# Mutating an antibody Fv against a mobilization protein

Target, a mobilization protein or one domain of it: MSKAENRAAAKAYHQEQERKRRELARAEAIKADLVELERLRRYLMFGKKVGEPAHELIDAIDDYVQKLTGDRTTLHTHNHRCG

Starting Fv, heavy (HC) and light (LC) variable domains: VH: QITLKESGPTLVKPTQTLTLTCTVSGFPLVLSRIHWIRQPPGKALEWLGVITLAGVTDYNAAFMSRLTITKDNSKNQVVLTMNNMDPVDTATYYCARYLLLPLAFDYWGQGTLVTVSS VL: DIQMTQSPSSLSASVGDRVTITCKASQDISGELAWYQQKPGKAPKLLIYDASSRYTGVPDRFSGSGYGTDFTFTISSLQPEDIATYFCQQSYSDPFTFGQGTKLEIK

The two are predicted to dock like this:
Amino acid sequence: MSKAENRAAAKAYHQEQERKRRELARAEAIKADLVELERLRRYLMFGKKVGEPAHELIDAIDDYVQKLTGDRTTLHTHNHRCG
Amino acid sequence: QITLKESGPTLVKPTQTLTLTCTVSGFPLVLSRIHWIRQPPGKALEWLGVITLAGVTDYNAAFMSRLTITKDNSKNQVVLTMNNMDPVDTATYYCARYLLLPLAFDYWGQGTLVTVSS
Amino acid sequence: DIQMTQSPSSLSASVGDRVTITCKASQDISGELAWYQQKPGKAPKLLIYDASSRYTGVPDRFSGSGYGTDFTFTISSLQPEDIATYFCQQSYSDPFTFGQGTKLEIK
Repeated sequence: MSKAENRAAAKAYHQEQERKRRELARAEAIKADLVELERLRRYLMFGKKVGEPAHELIDAIDDYVQKLTGDRTTLHTHNHRCG
Repeated sequence: QITLKESGPTLVKPTQTLTLTCTVSGFPLVLSRIHWIRQPPGKALEWLGVITLAGVTDYNAAFMSRLTITKDNSKNQVVLTMNNMDPVDTATYYCARYLLLPLAFDYWGQGTLVTVSS
Repeated sequence: DIQMTQSPSSLSASVGDRVTITCKASQDISGELAWYQQKPGKAPKLLIYDASSRYTGVPDRFSGSGYGTDFTFTISSLQPEDIATYFCQQSYSDPFTFGQGTKLEIK
């Protein structure tokens, strides 16, 4: 292969590695948000302050989960089952 | 309706500490990523930092020695503190909500002009 | 830091014209670029995200394209209400950085 072809291949490889790093960083940020949302959701579901304000915030959590995952039921208890 | 509103002093003397409050409404702060961004007169916007749902902060390295972002979810307030103000810090300061999907600032506050002068 | 360079700095065009603004990143940012409209004394408004996707409620005369380092924002038929400053913003790496803006005026 020519030197120009080798430089093009190396550039493509580095661009792909940077893309993968960015996708992983985004996935980790989404996972961190989901962890906090799950903690908050459990607190609201099983805390002493159950009521209309708690249900409204649970709904808002599920709406944000819909935005992050495409499935508003992701944090529901049935979705914690394996596979 | 979703709103963000910045409040605080409009005039600060050099070396003083600026404290700005972003009050959000129409969405729960506890579920939100809130950023601070400023715009010096006639210049590009500058990203200052973010506070996440969990209260984790990240700051622009150029400002990180002088910045603190905190929040109070029960008051729907995010607070920016910036130490050792200088005339070059004169700018309009914005808070904005950032979405991870899509990756963008979907709602901004109206902004508050902070002038730093003797 | 990733520097975002916009061209032109200002632009004068007639109603009905096709307007093109470019934004160049100092390094590959894949498609992680947004375009905003800012009118004097007002907060920025999101127009385009992910380089080419129109935000909700944005008229279809606004479009974006590009990937990597070179990005283009287009108004297909300029309207009087489109007088504003337009700027790009990268979200690929910290710190988020912004283009310096393009002031758009009507002839």

The modelled site lay on the target's helices. It ran from a charged stretch (Glu18, Arg19, Arg22, Arg26), past Ala29, Ile30 and the acidic Asp33 and Glu36, to a largely hydrophobic surface (Leu37, Leu40, Leu57, Ala60, Ile61, Tyr64, Leu68) bordered by Lys67.

All structures and binding outcomes here were predicted, not measured. Binder residues are marked HC or LC and numbered sequentially along each chain; unmarked residues belong to the target. Each step mutated the best design so far, called the reference. The first reference was the starting Fv, which could not be placed reliably on the target.

1. Introducing LC D28L into CDR-L1 was predicted to weaken binding. The mutation exchanged a carboxylate for a hydrophobic side chain. Losing negative charge could matter against an arginine-rich helix, but neither design had a dependable pose in which to check this.

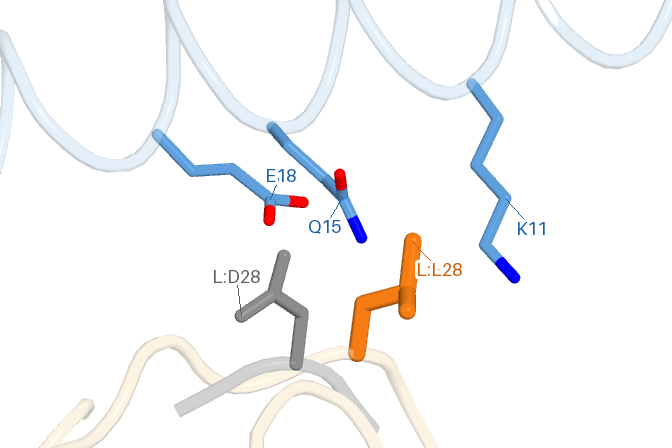
LC D28L is shown with the old side chain in gray, the new one in orange, and target Lys11, Gln15 and Glu18 in blue. Throughout, dashed lines are the polar contacts of just the one model drawn; some don't hold up in repeat predictions, and the text doesn't count them.

2. The predicted effect of HC R33Y, in CDR-H1, on binding was negative. A flexible, positively charged side chain gave way to a neutral aromatic ring. The docking was uncertain before and after, so no particular contact could be blamed.

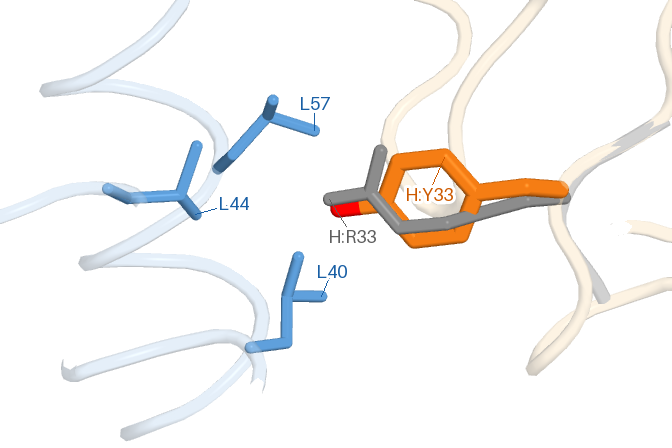
HC R33Y is shown near target Leu40, Leu44 and Leu57, with the old binder laid onto the new pose.

3. When introduced into CDR-H2, HC L53N impaired modelled binding. Asparagine branches at the same point as leucine but ends in a polar amide. A need for nonpolar surface was one possible reading, although the models were too uncertain to confirm it.

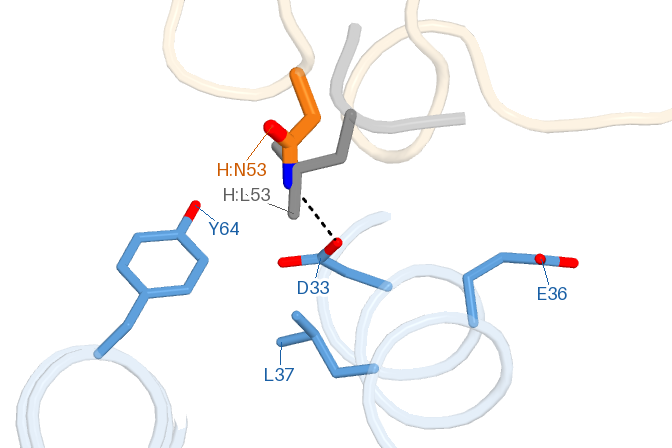
HC L53N is shown with target Asp33, Glu36, Leu37 and Tyr64.

4. For HC L31H, in CDR-H1, the computed effect on binding was unfavorable. A flat, polar imidazole replaced an aliphatic side chain, and the Fv still found no well-defined position on the target.

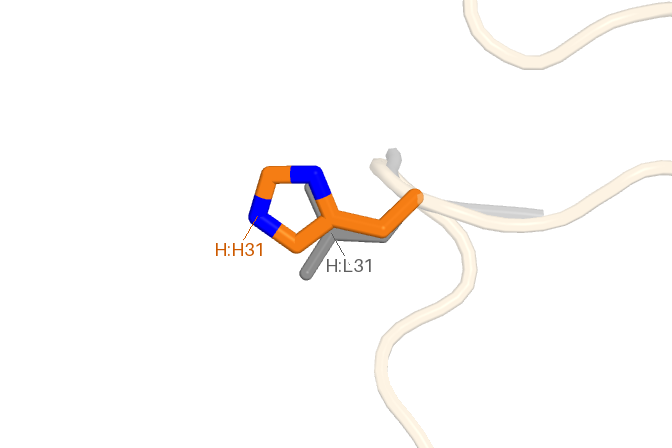
HC L31H is shown with the old binder laid onto the new pose and no target residue close enough to draw.

5. Bearing HC L100Q in CDR-H3, the Fv was expected to bind less strongly. Glutamine offered hydrogen bonding at the expense of hydrophobic surface, but there were no trustworthy contacts to explain the result.

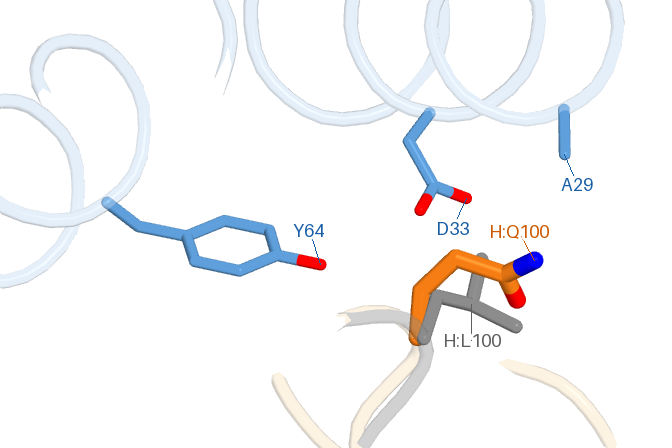
HC L100Q is shown near target Ala29, Asp33 and Tyr64, with the old binder superimposed on the new pose.

6. Introducing HC L100Y at the same position was predicted to weaken binding. The pose remained unresolved. Neither an amide nor a large ring had matched leucine here, and the starting Fv was still the reference.

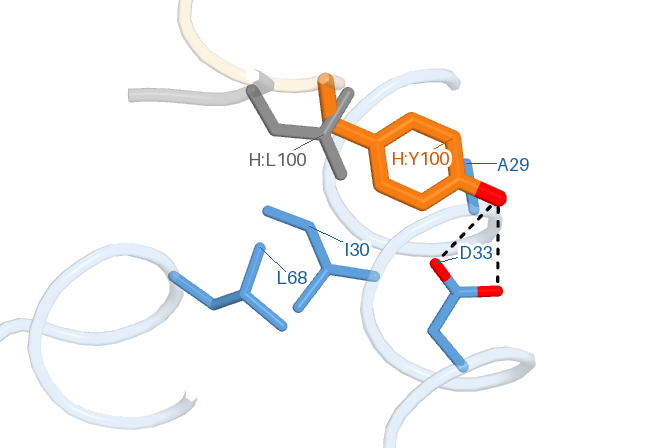
HC L100Y is shown with target Ala29, Ile30, Asp33 and Leu68.

7. The predicted effect of HC L101Q, at the next position in CDR-H3, on binding was positive. The Fv now took up a credible pose, in which HC Gln101 hydrogen-bonded to Arg26 and lay against Lys67. An amide probably suited these charged neighbors better than leucine did, because it can accept a hydrogen bond and remain partly hydrated while its methylene groups pack. This design became the reference.

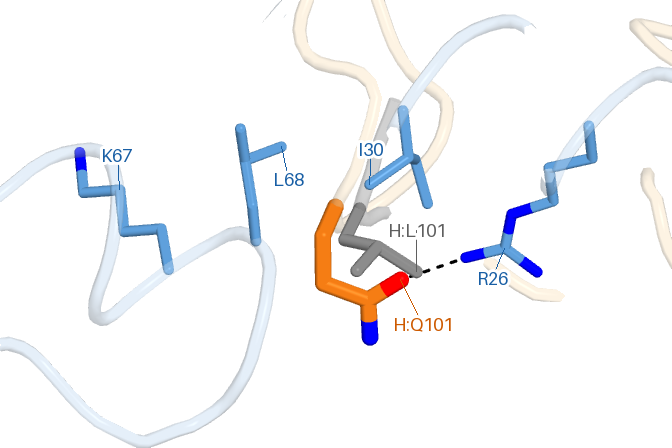
HC L101Q is shown with target Arg26, Ile30, Lys67 and Leu68.

8. When introduced into CDR-H3 of the new reference, HC L100V greatly impaired predicted binding. HC Leu100 had rested against Ala29, Ile30 and Asp33, whereas the mutant could not be docked with confidence. Valine is also hydrophobic, so its shorter reach or its branching next to the backbone was the likely fault.

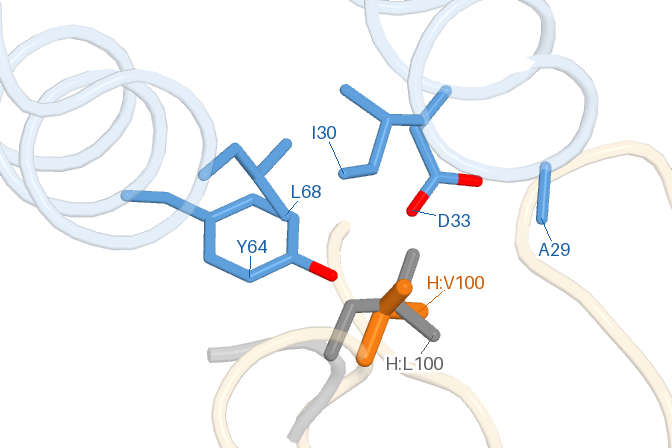
HC L100V is shown with target Ala29, Ile30, Asp33, Tyr64 and Leu68.

9. For HC L53Q, in CDR-H2, the computed effect on binding was strongly unfavorable. HC Leu53 had fitted among Asp33, Glu36, Leu37 and Tyr64, and with glutamine the pose became uncertain. Together with step 3, this suggested that the position needed nonpolar packing despite the acidic residues around it.

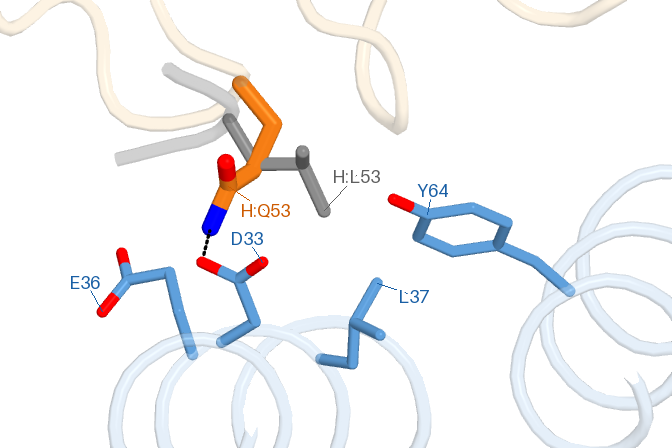
HC L53Q is shown with target Asp33, Glu36, Leu37 and Tyr64.

10. Bearing HC Q101F in CDR-H3, the Fv was expected to bind less strongly. Phenylalanine could not reproduce the hydrogen bond from glutamine to Arg26, and no reliable pose remained. Leucine and phenylalanine had now both fared worse than glutamine, consistent with a preference for a polar group beside Arg26 and Lys67.

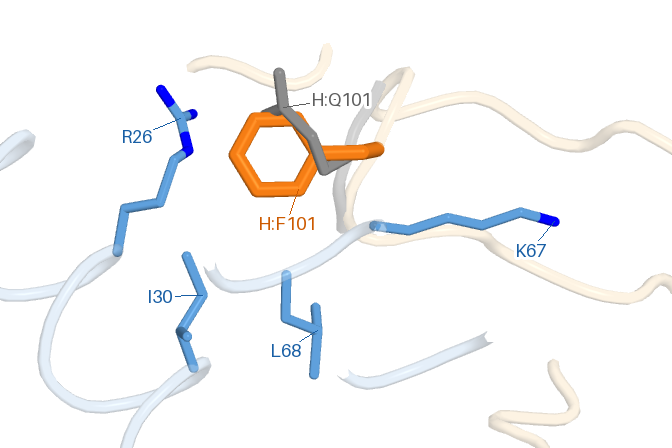
HC Q101F is shown with target Arg26, Ile30, Lys67 and Leu68.

11. Introducing HC A54Y into CDR-H2 was predicted to weaken binding sharply. HC Ala54 had touched Glu36, but the mutant had no settled placement. Where a residue as small as alanine already meets a helix, there may be no room for a phenol ring.

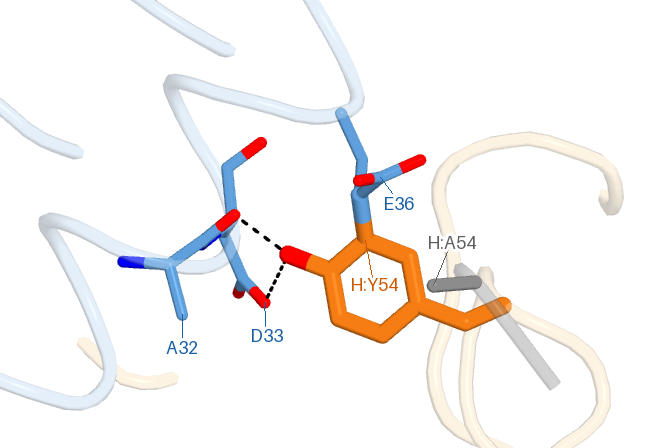
HC A54Y is shown with target Ala32, Asp33 and Glu36.

12. The predicted effect of HC R33Q, in CDR-H1, on binding was strongly negative. HC Arg33 had formed a salt bridge with target Asp33, and without it the docking lost definition. Neither glutamine nor the tyrosine of step 2 carried a positive charge, which pointed to charge pairing as the role of this position.

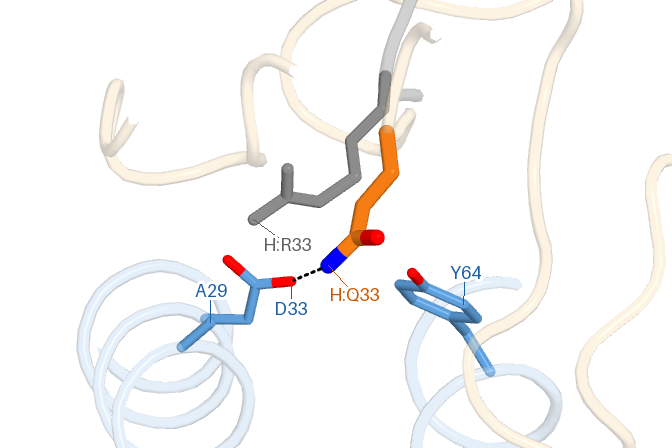
HC R33Q is shown with target Ala29, Asp33 and Tyr64.

13. When introduced into CDR-H1, HC L31F impaired modelled binding. HC Leu31 had nestled against Leu57, Ala60 and Ile61, while no contacts could be assigned securely to phenylalanine. Hydrophobicity alone was apparently insufficient: like the histidine of step 4, a rigid ring may have fitted this aliphatic patch poorly.

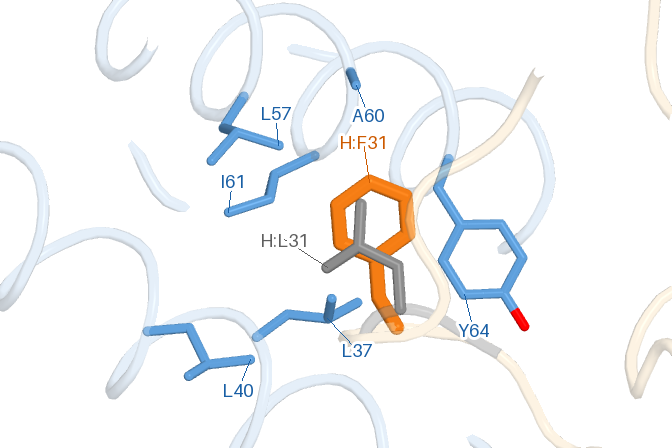
HC L31F is shown with target Leu37, Leu40, Leu57, Ala60, Ile61 and Tyr64.

14. For HC L53Y, in CDR-H2, the computed effect on binding was strongly unfavorable. The packing of leucine against Asp33, Glu36, Leu37 and Tyr64 gave way to an indeterminate pose. Either the bulk of the ring or its hydroxyl could have been responsible, and this step did not separate them.

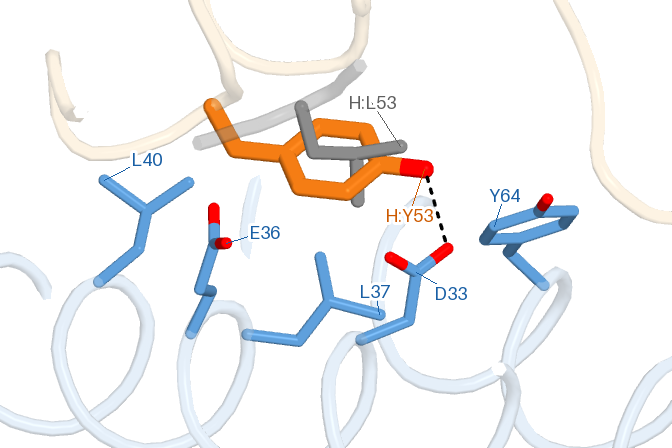
HC L53Y is shown with target Asp33, Glu36, Leu37, Leu40 and Tyr64.

15. Bearing HC L53F, the Fv was expected to bind far less strongly. The same leucine contacts were given up, again with no dependable pose in their place. Because phenylalanine lacks the hydroxyl, the ring itself was the likelier problem in step 14. With amides and aromatics both disfavored, the position seemed to require the shape of leucine as well as its hydrophobicity.

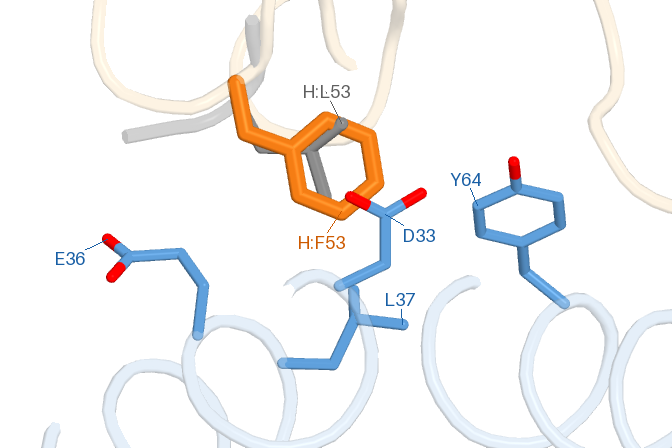
HC L53F is shown with target Asp33, Glu36, Leu37 and Tyr64.

16. Introducing HC L31I into CDR-H1 was predicted to improve binding greatly. Isoleucine kept the contacts with Ala60 and Ile61 but touched Leu37 instead of Leu57. Elsewhere, HC Pro28 gained packing against Ala60, and LC Ser30 against Arg19. Leucine and isoleucine are isomers, so the gain probably came from shape, with the relocated branch letting the whole Fv seat better. This design, which retained HC L101Q, became the reference.

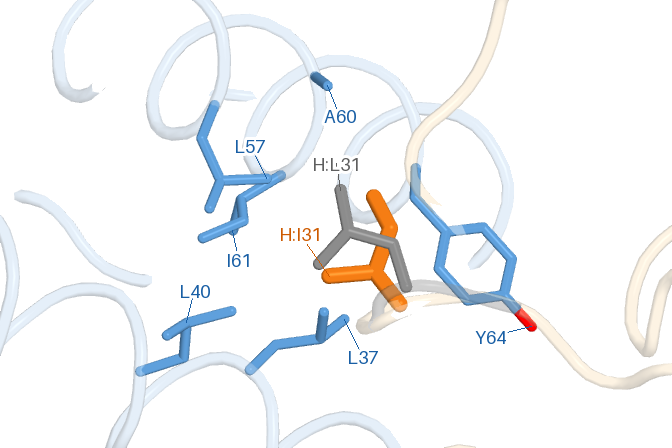
HC L31I is shown with target Leu37, Leu40, Leu57, Ala60, Ile61 and Tyr64.

17. The predicted effect of HC L100I, in CDR-H3, on binding was negative. In the current reference, HC Leu100 touched Ala29 and Ile30; isoleucine kept these contacts and added Asp33 and Leu68. HC Gln101 regained a hydrogen bond to Arg26 that this reference lacked, LC Asp50 formed a salt bridge with Arg26, and LC Tyr92 hydrogen-bonded to Glu18. However, Arg19 lost its salt bridge with LC Asp28 and its packing with LC Ser30. Those losses may have outweighed the gains, though the contacts alone did not settle the matter. As with valine, branching next to the backbone may have suited the loop poorly. The reference was kept.

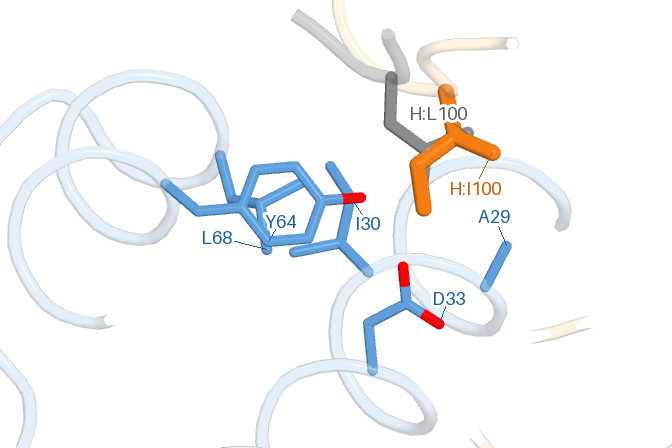
HC L100I is shown with target Ala29, Ile30, Asp33, Tyr64 and Leu68.

The best design overall carried HC L31I and HC L101Q. It was predicted to bind far better than the starting Fv, although its interface was modelled with only moderate confidence.

Final Fv: VH: QITLKESGPTLVKPTQTLTLTCTVSGFPLVISRIHWIRQPPGKALEWLGVITLAGVTDYNAAFMSRLTITKDNSKNQVVLTMNNMDPVDTATYYCARYLLQPLAFDYWGQGTLVTVSS VL: DIQMTQSPSSLSASVGDRVTITCKASQDISGELAWYQQKPGKAPKLLIYDASSRYTGVPDRFSGSGYGTDFTFTISSLQPEDIATYFCQQSYSDPFTFGQGTKLEIK

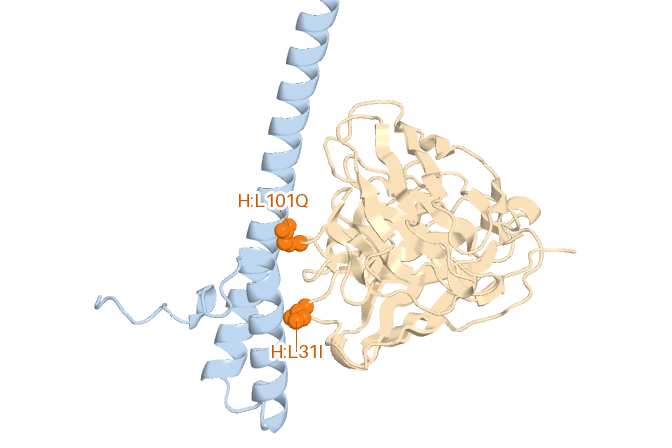
The final complex is shown with the target in pale blue, the binder in pale orange, and HC Ile31 and HC Gln101 as orange spheres.

Against this target, the predictions favored closely fitted aliphatic side chains on the hydrophobic surface: HC Ile31 against Leu37, Ala60 and Ile61, HC Leu53 against Leu37 and its acidic neighbors, and HC Leu100 against Ala29 and Ile30. They also favored a positive HC Arg33 opposite target Asp33, a small HC Ala54 beside Glu36, and a polar HC Gln101 next to Lys67 and Leu68. HC Pro28, HC Val30 and HC Leu103 added packing but were never varied.

The light chain met the charged stretch, pairing LC Asp28 with Arg19 and LC Glu32 with Arg22, supported by hydrogen bonds from LC Ser91 and LC Tyr92. Of these, only LC Asp28 was mutated, and the acid was preferred to leucine. The predictions disfavored removing the charge at HC 33 or LC 28, placing aromatic rings at HC 31, 53, 54, 100 or 101, placing amides at HC 53 or 100, and using β-branched residues at HC 100. Shape had to be judged position by position, since the same leucine-to-isoleucine exchange raised predicted binding at HC 31 and lowered it at HC 100.